User: An arginine on one strand of my target, a PRC-barrel domain-containing protein from Halobacteria, meets several heavy-chain residues of an antibody Fv. How does the pair fit together?

Target: MTVELSKGDREKTVVSGNERIGVVTDVRGGRAYVDPEWDNVDEGLRETLDWTEDDDAHTVEESAFATAQNDELRLRSDLF

Starting Fv: VH: EVQLVQSGAEVKKPGSSVKVSCKASGGTFSDYEISWVRQAPGQGLEWMGGIDNDDGSPNYAQKFQGRVTITADESTSTAYMELSSLRSEDTAVYYCARNDLISKKSNGHSWGQGTLVTVSS VL: NFMLTQPHSVSESPGKTVTISCTRSSGSISYSHVYWYQQRPGSAPTTVIYRYNKRASGVPDRFSGSIDSSSNSASLTISGLKTEDEADYYCQSYDSSTDTYVFGGGTKLTVL

Backbone model:
């Protein structure tokens, strides 16, 4: 399973299960920078991603994605 | 506070080039992209292209491919847009806009004041 | 490539509600790729809505954004219209296949 992120993944929606959890604003060094949709990021997902609302930036490593198709980047279900 | 200050108005002849500057203050240069948007008199906004300051990689609207060059200088926190082979229909106000790619403070409020470029014989 | 179509003008009375549409010509309109800008005469644009429904800092909550996938369009809705809302409004979206941005043609809002 080898999702490779690139700058072409900017503006894609990050999804987990049925939830749209944010939008990719940039990709750097195999890492997606995400503008979160906080209402859709439950506490379990916040712990998994190590996201706190007060953080200056929110990232997802490319290894955390299962698929990168169309306008979506889907998180792996086995991260939980 | 983020400010974008653009270079002053220019009057150019057809066939020449213009280079507009956009100095950004505040924040970390590599965290931003700079977009260039123009507006002809009485017309709407038209995206021309942009540059990702992380890797200096520009992208351009197809309409302007081959005539526009967008660059950035990290040492001065300044982006540039050069439009060549000017025609009268290139008369417009040219805006730069800064978007923070990394920080949650990105909201598109950082627009330059605009630079009027008039192309006339 | 796609186009974004907006009505050329809309008008409504103070205190009322107006909706400005933004219809994508090809491909599905995306929840992550809709922005709305306000431009008052003689001024640079300012951001009102990003990511289809998020208000930019300082924007009143009477401004809201939405998407209707069945009509393949986004909408900017302004309730409780005030005379200071009189401006041009532009939608913008992103074409991920070309890594480029597209503006709608703009809508002149008149508050009568």
């Amino acid at each position: 399973m080898t999702v490779e992120l690139s700058k072409g993944d900017r503006e894609k929606t990050v999804v987990s299960g049925n939830e749209r959890i944010g939008v990719v604003t940039d990709v750097r060094g195999g890492r997606a920078y995400v503008d979160p949709e906080w209402d859709n990021v439950d506490e379990g997902l916040r712990e998994t991603l190590d996201w706190t609302e007060d953080d200056d930036a929110h990232t997802v490593e490319e290894s955390a994605f299962a698929t990168a198709q169309n306008d979506e980047l889907r998180l792996r279900s086995d991260l939980f | 506070e983020v400010q974008l200050v653009q270079s002053g108005a220019e009057v150019k002849k057809p066939g020449s080039s213009v280079k507009v500057s956009c100095k950004a203050s505040g924040g970390t240069f590599s965290d931003y992209e700079i977009s260039w948007v123009r507006q002809a008199p009485g017309q709407g906004l038209e995206w021309m292209g942009g540059i990702d300051n992380d890797d200096g990689s520009p992208n351009y609207a197809q309409k302007f491919q081959g005539r526009v060059t967008i660059t950035a200088d990290e040492s001065t926190s300044t982006a540039y847009m050069e439009l060549s082979s000017l025609r009268s229909e290139d008369t417009a106000v040219y805006y730069c806009a800064r978007n923070d790619l990394i920080s949650k403070k990105s909201n598109g409020h950082s627009w330059g004041q605009g630079t009027l470029v008039t192309v006339s014989s | 490539n796609f186009m974004l179509t907006q009505p050329h003008s809309v008008s409504e009375s103070p205190g009322k509600t107006v909706t400005i549409s933004c219809t994508r010509s090809s491909g599905s309109i995306s929840y992550s790729h809709v922005y709305w800008y306000q431009q008052r005469p003689g001024s640079a644009p300012t951001t009102v809505i990003y990511r289809y429904n998020k208000r930019a800092s300082g924007v009143p909550d009477r401004f809201s954004g939405s998407i209707d996938s069945s009509s393949n369009s986004a909408s900017l809705t302004i309730s409780g219209l005030k005379t200071e809302d009189e401006a041009d409004y532009y939608c913008q979206s992103y074409d991920s296949s070309t890594d480029t941005y597209v503006f709608g043609g703009g809508t002149k809002l008149t508050v009568l």

Advisor: With each chain numbered sequentially, that is target Arg28. It forms salt bridges with heavy-chain Asp31 and Asp54 and lies against heavy-chain Ile102. The light chain covers target Glu11, Thr13, Val23 and Asp35. All structures and outcomes here are model predictions, untested by experiment.

User: What does heavy-chain D52K do?

Advisor: The predicted effect is negative. Asp52, in CDR-H2, forms a salt bridge with target Lys7, though it also sits near target Asp26. Lysine would probably repel Lys7, but this variant has no reliable pose to inspect.

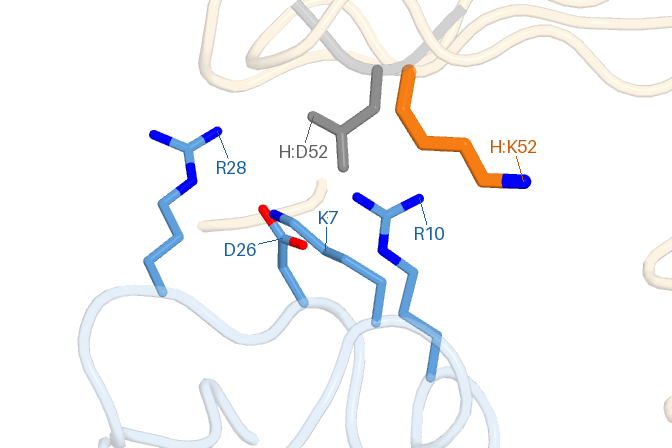
Heavy-chain D52K, with the old side chain gray, the new one orange, and target Lys7, Arg10, Asp26 and Arg28 blue. Throughout, dashed lines are the polar contacts of just the one model drawn; the discussion ignores those that don't recur across predictions.

User: And heavy-chain S30D?

Advisor: It is predicted to diminish binding. Ser30, in CDR-H1, hydrogen-bonds to target Arg28 through its backbone. Aspartate could in principle do likewise, and without a trustworthy pose the cause stays unclear.

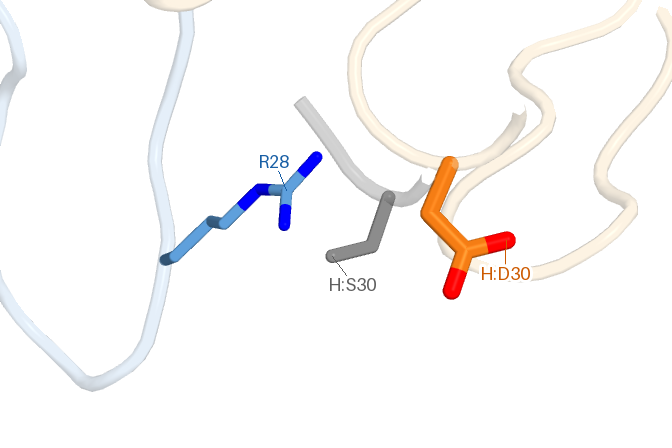
Heavy-chain S30D beside target Arg28.

User: What about light-chain Y31S?

Advisor: The modelled interaction gets weaker. Tyr31, in CDR-L1, only grazes target Arg20, and serine grazes target Asp71. Nearby, light-chain Ser32 and His33 lose hydrogen bonds to target Thr13 and Glu11, while packing against target Val23 passes from Ser32 to His33. The tyrosine may help position this loop.

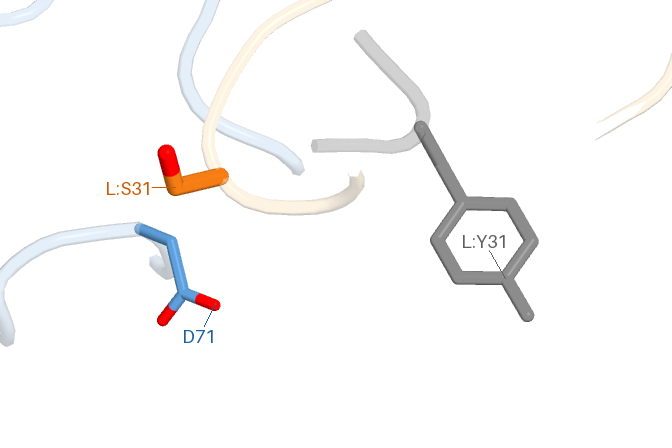
Light-chain Y31S near target Asp71, with the old binder laid onto the new pose.

User: How does heavy-chain D52Q fare?

Advisor: It is inferior by the score. Glutamine hydrogen-bonds to target Lys7 and rests against it and Arg10, which apparently cannot replace the salt bridge. Light-chain Ser32 also loses its bond to target Thr13.

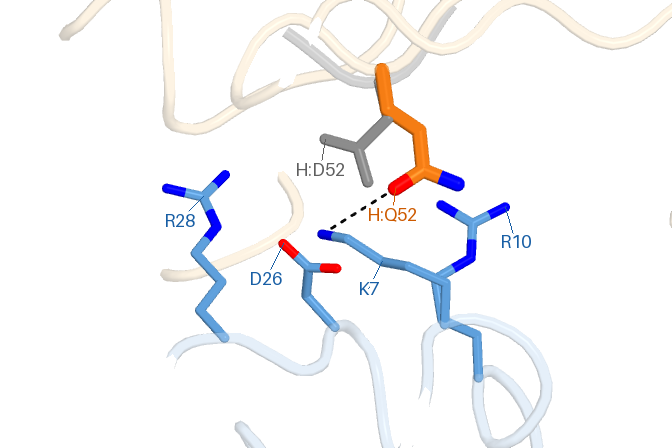
Heavy-chain D52Q among target Lys7, Arg10, Asp26 and Arg28.

User: And heavy-chain D52G?

Advisor: This swap is predicted to diminish binding. No dependable pose emerges, but glycine has no side chain to pair with target Lys7, a plausible cause.

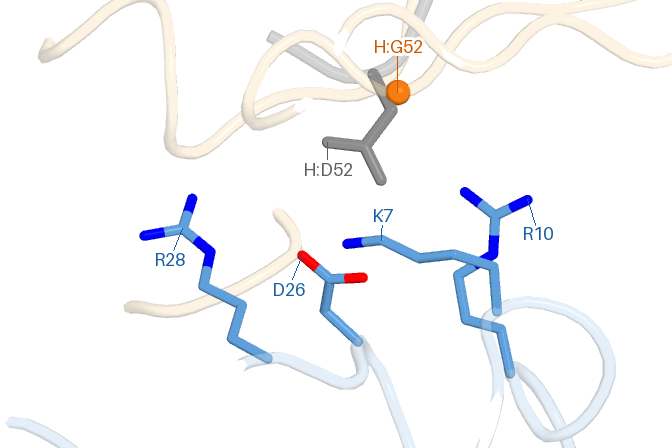
Heavy-chain D52G with target Lys7, Arg10, Asp26 and Arg28.

User: What happens with light-chain Y35P?

Advisor: The predicted effect is neutral, so the starting Fv remains the working design. Tyr35, in CDR-L1, brushes target Glu11, while proline makes no lasting contact. Light-chain Ser32 and His33 lose the same hydrogen bonds as with Y31S, so those losses alone probably do not explain that earlier result.

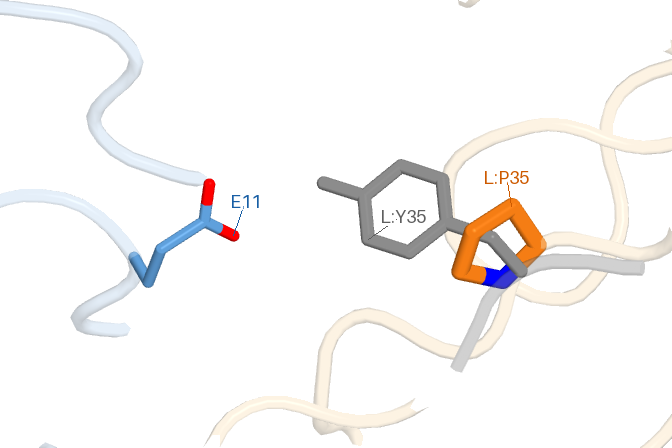
Light-chain Y35P near target Glu11.

User: And light-chain Y52W?

Advisor: It is predicted to boost binding, and this variant becomes the working design. Tyr52, in CDR-L2, has no steady contact, whereas tryptophan lies across target strand residues Thr13, Arg20, Gly22 and Val23. Glycine leaves room for a broad ring to approach, which may explain the gain. Heavy-chain Lys105 also picks up contact with target Asp56, while light-chain Ser32 lets go of target Thr13 and Val23.

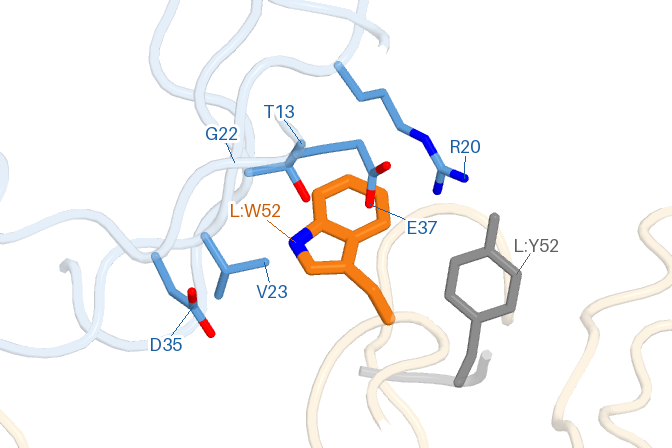
Light-chain Y52W with target Thr13, Arg20, Gly22 and Val23.

User: From there, what does heavy-chain D52I do?

Advisor: The modelled interaction gets weaker. Isoleucine leans on target Lys7 and Arg10 but cannot form the salt bridge. Every replacement tried here removes the negative charge, suggesting that charge matters more than packing.

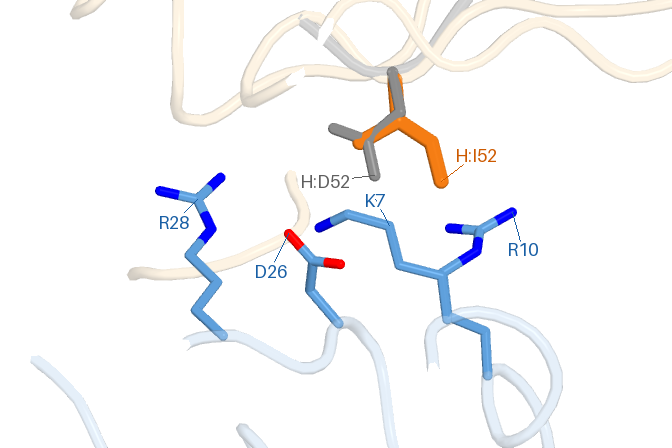
Heavy-chain D52I among target Lys7, Arg10, Asp26 and Arg28.

User: How about light-chain R51K?

Advisor: The predicted effect is strongly negative. Arg51, in CDR-L2, forms a salt bridge with target Asp35 and lies against it, Val23 and Thr25. The variant cannot be placed confidently. Since lysine keeps the charge, arginine's reach and flat guanidinium group probably matter.

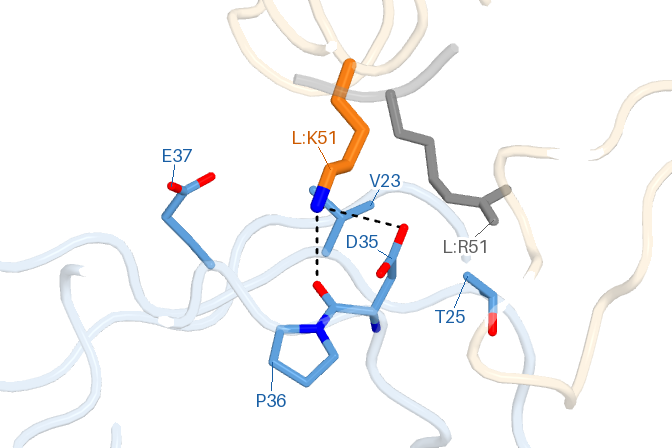
Light-chain R51K beside target Val23, Thr25 and Asp35.

User: What does light-chain Y31S do in this working design?

Advisor: It is far inferior by the score. Tyr31 now rests on target Asn70 and Glu72, and the serine variant yields no reliable pose. Removing a ring that has more to touch may explain the larger penalty.

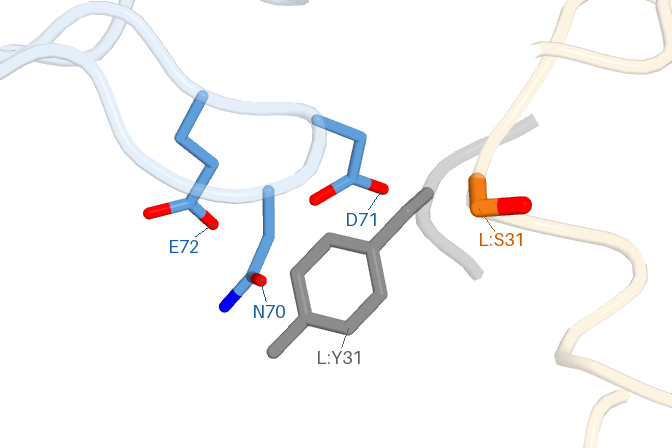
Light-chain Y31S with target Asn70, Asp71 and Glu72.

User: And light-chain W52N?

Advisor: The modelled interaction gets much weaker, with no convincing pose. Small, polar asparagine presumably cannot cover target Thr13, Arg20, Gly22 and Val23 as tryptophan does.

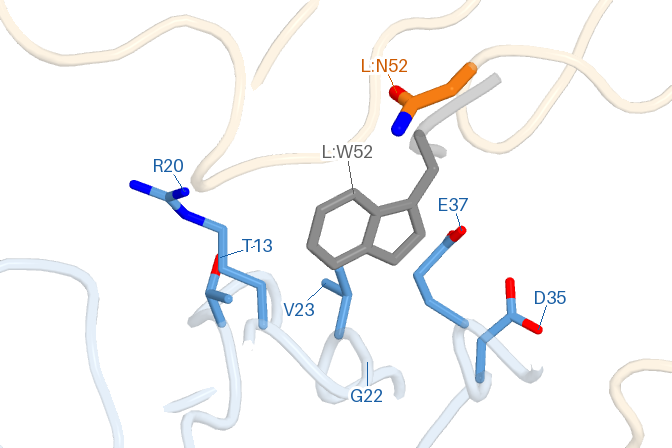
Light-chain W52N near target Thr13, Arg20, Gly22 and Val23.

User: What follows from heavy-chain E33K?

Advisor: It is predicted to diminish binding sharply. Glu33, in CDR-H1, pairs with target Arg10, and lysine turns that salt bridge into a meeting of positive charges. Light-chain Trp52 also loses its packing against target Arg20, Gly22 and Val23. A new salt bridge from light-chain Asp99 to target Arg10 apparently cannot compensate.

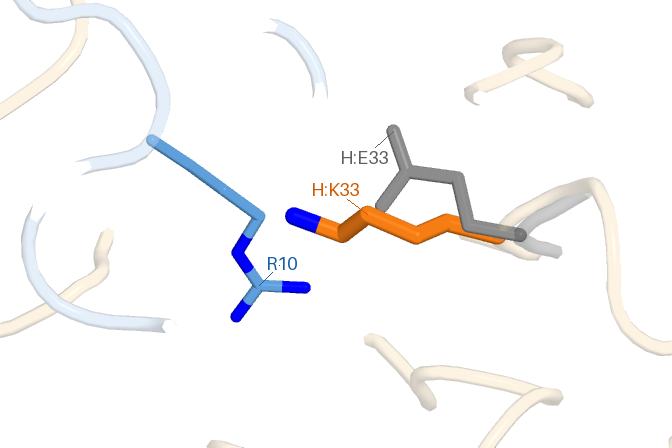
Heavy-chain E33K beside target Arg10.

User: And heavy-chain K104S?

Advisor: The predicted effect is positive, and the swap joins light-chain Y52W in the working design. Lys104, in CDR-H3, makes only a backbone-to-backbone hydrogen bond with target Asp56. Serine keeps it, nestles against target His58, and adds hydrogen bonds to that side chain and the backbones of target Val34 and His58. Heavy-chain Ser103 gains a bond to the target Asp56 backbone, and heavy-chain Lys105 contacts target Asp54. The smaller residue seems to let the loop settle closer.

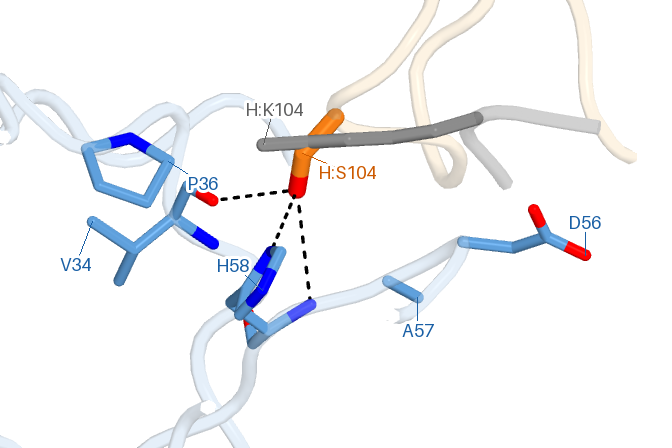
Heavy-chain K104S with target Val34, Asp56 and His58, the old binder laid onto the new pose.

User: What about heavy-chain D55N?

Advisor: It is about level by the score and is not kept. Asp55, in CDR-H2, rests on target Lys7 without a salt bridge, and asparagine merely skims it. This charge appears dispensable.

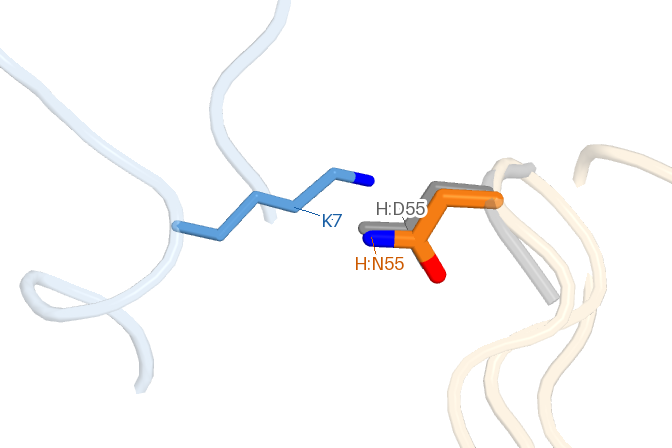
Heavy-chain D55N beside target Lys7.

User: How does heavy-chain I102F fare?

Advisor: The modelled interaction gets much weaker. Both side chains, in CDR-H3, lie against target Arg28 and Tyr33, but the pose shifts with phenylalanine. Heavy-chain Asp54 and Asp55 lose packing against target Lys7, and heavy-chain Ser103 loses its bond to target Asp56. The light chain gains contacts with target Thr13, Arg20 and Val23, yet the bulkier ring seems to disturb more than it adds.

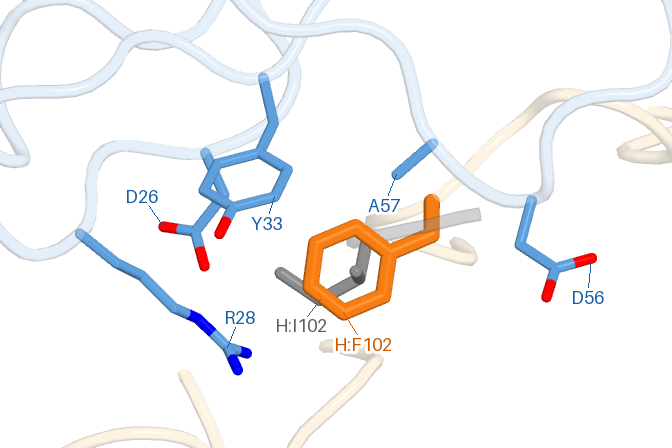
Heavy-chain I102F with target Asp26, Arg28, Tyr33 and Asp56.

User: And light-chain D99K?

Advisor: Predicted binding is essentially unchanged, so the working design stands. Asp99, in CDR-L3, grazes target Arg10, and lysine grazes target Gly8. The position is probably too peripheral for its charge to count.

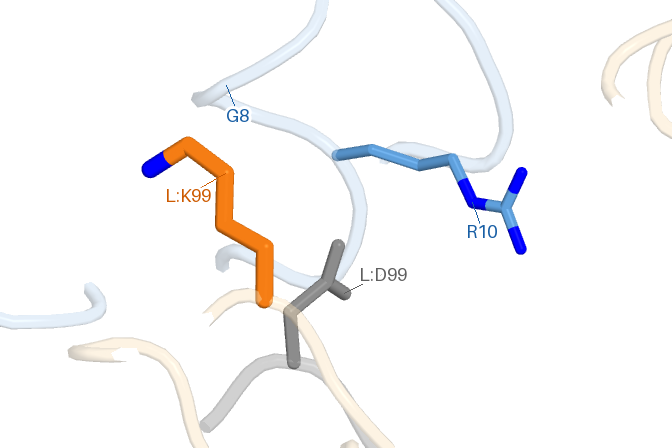
Light-chain D99K near target Gly8 and Arg10.

User: Which design comes out best, and what does this target want?

Advisor: The best carries light-chain Y52W + heavy-chain K104S. It is far superior to the start by the score, and its interface is predicted with moderate confidence.

Final Fv: VH: EVQLVQSGAEVKKPGSSVKVSCKASGGTFSDYEISWVRQAPGQGLEWMGGIDNDDGSPNYAQKFQGRVTITADESTSTAYMELSSLRSEDTAVYYCARNDLISSKSNGHSWGQGTLVTVSS VL: NFMLTQPHSVSESPGKTVTISCTRSSGSISYSHVYWYQQRPGSAPTTVIYRWNKRASGVPDRFSGSIDSSSNSASLTISGLKTEDEADYYCQSYDSSTDTYVFGGGTKLTVL

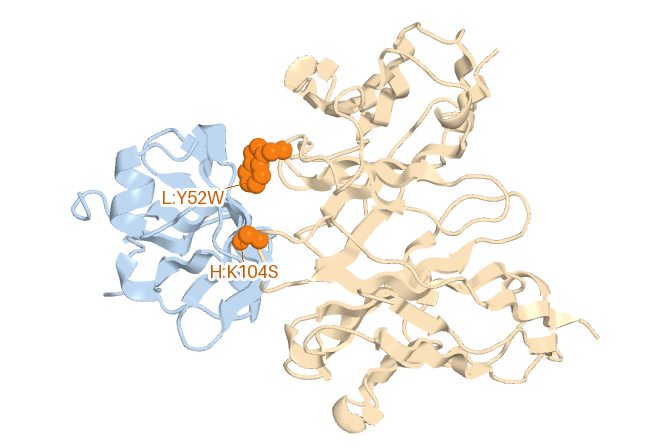
The final complex, with the target pale blue, the binder pale orange, and light-chain Y52W and heavy-chain K104S as orange spheres.

On the heavy chain, the predictions favor acidic residues facing the target's basic ones: Glu33 for target Arg10 and Asp52 for target Lys7. Heavy-chain Asp31 and Asp54 pair with target Arg28, though no variant tests them. In CDR-H3, they favor isoleucine over phenylalanine at 102 and a small hydrogen-bonding serine at 104.

On the light chain, they favor a broad tryptophan ring at 52 over target Gly22 and Val23, arginine at 51 pairing with target Asp35 and Glu11, and tyrosine retained at 31.

Heavy-chain 55 and light-chain 35 and 99 tolerate the swaps tried, without gain. The predictions argue against removing or reversing the paired heavy-chain charges, placing aspartate at heavy-chain 30, enlarging heavy-chain 102, trading the light-chain rings at 31 and 52 for small polar groups, or treating lysine as a stand-in for light-chain Arg51.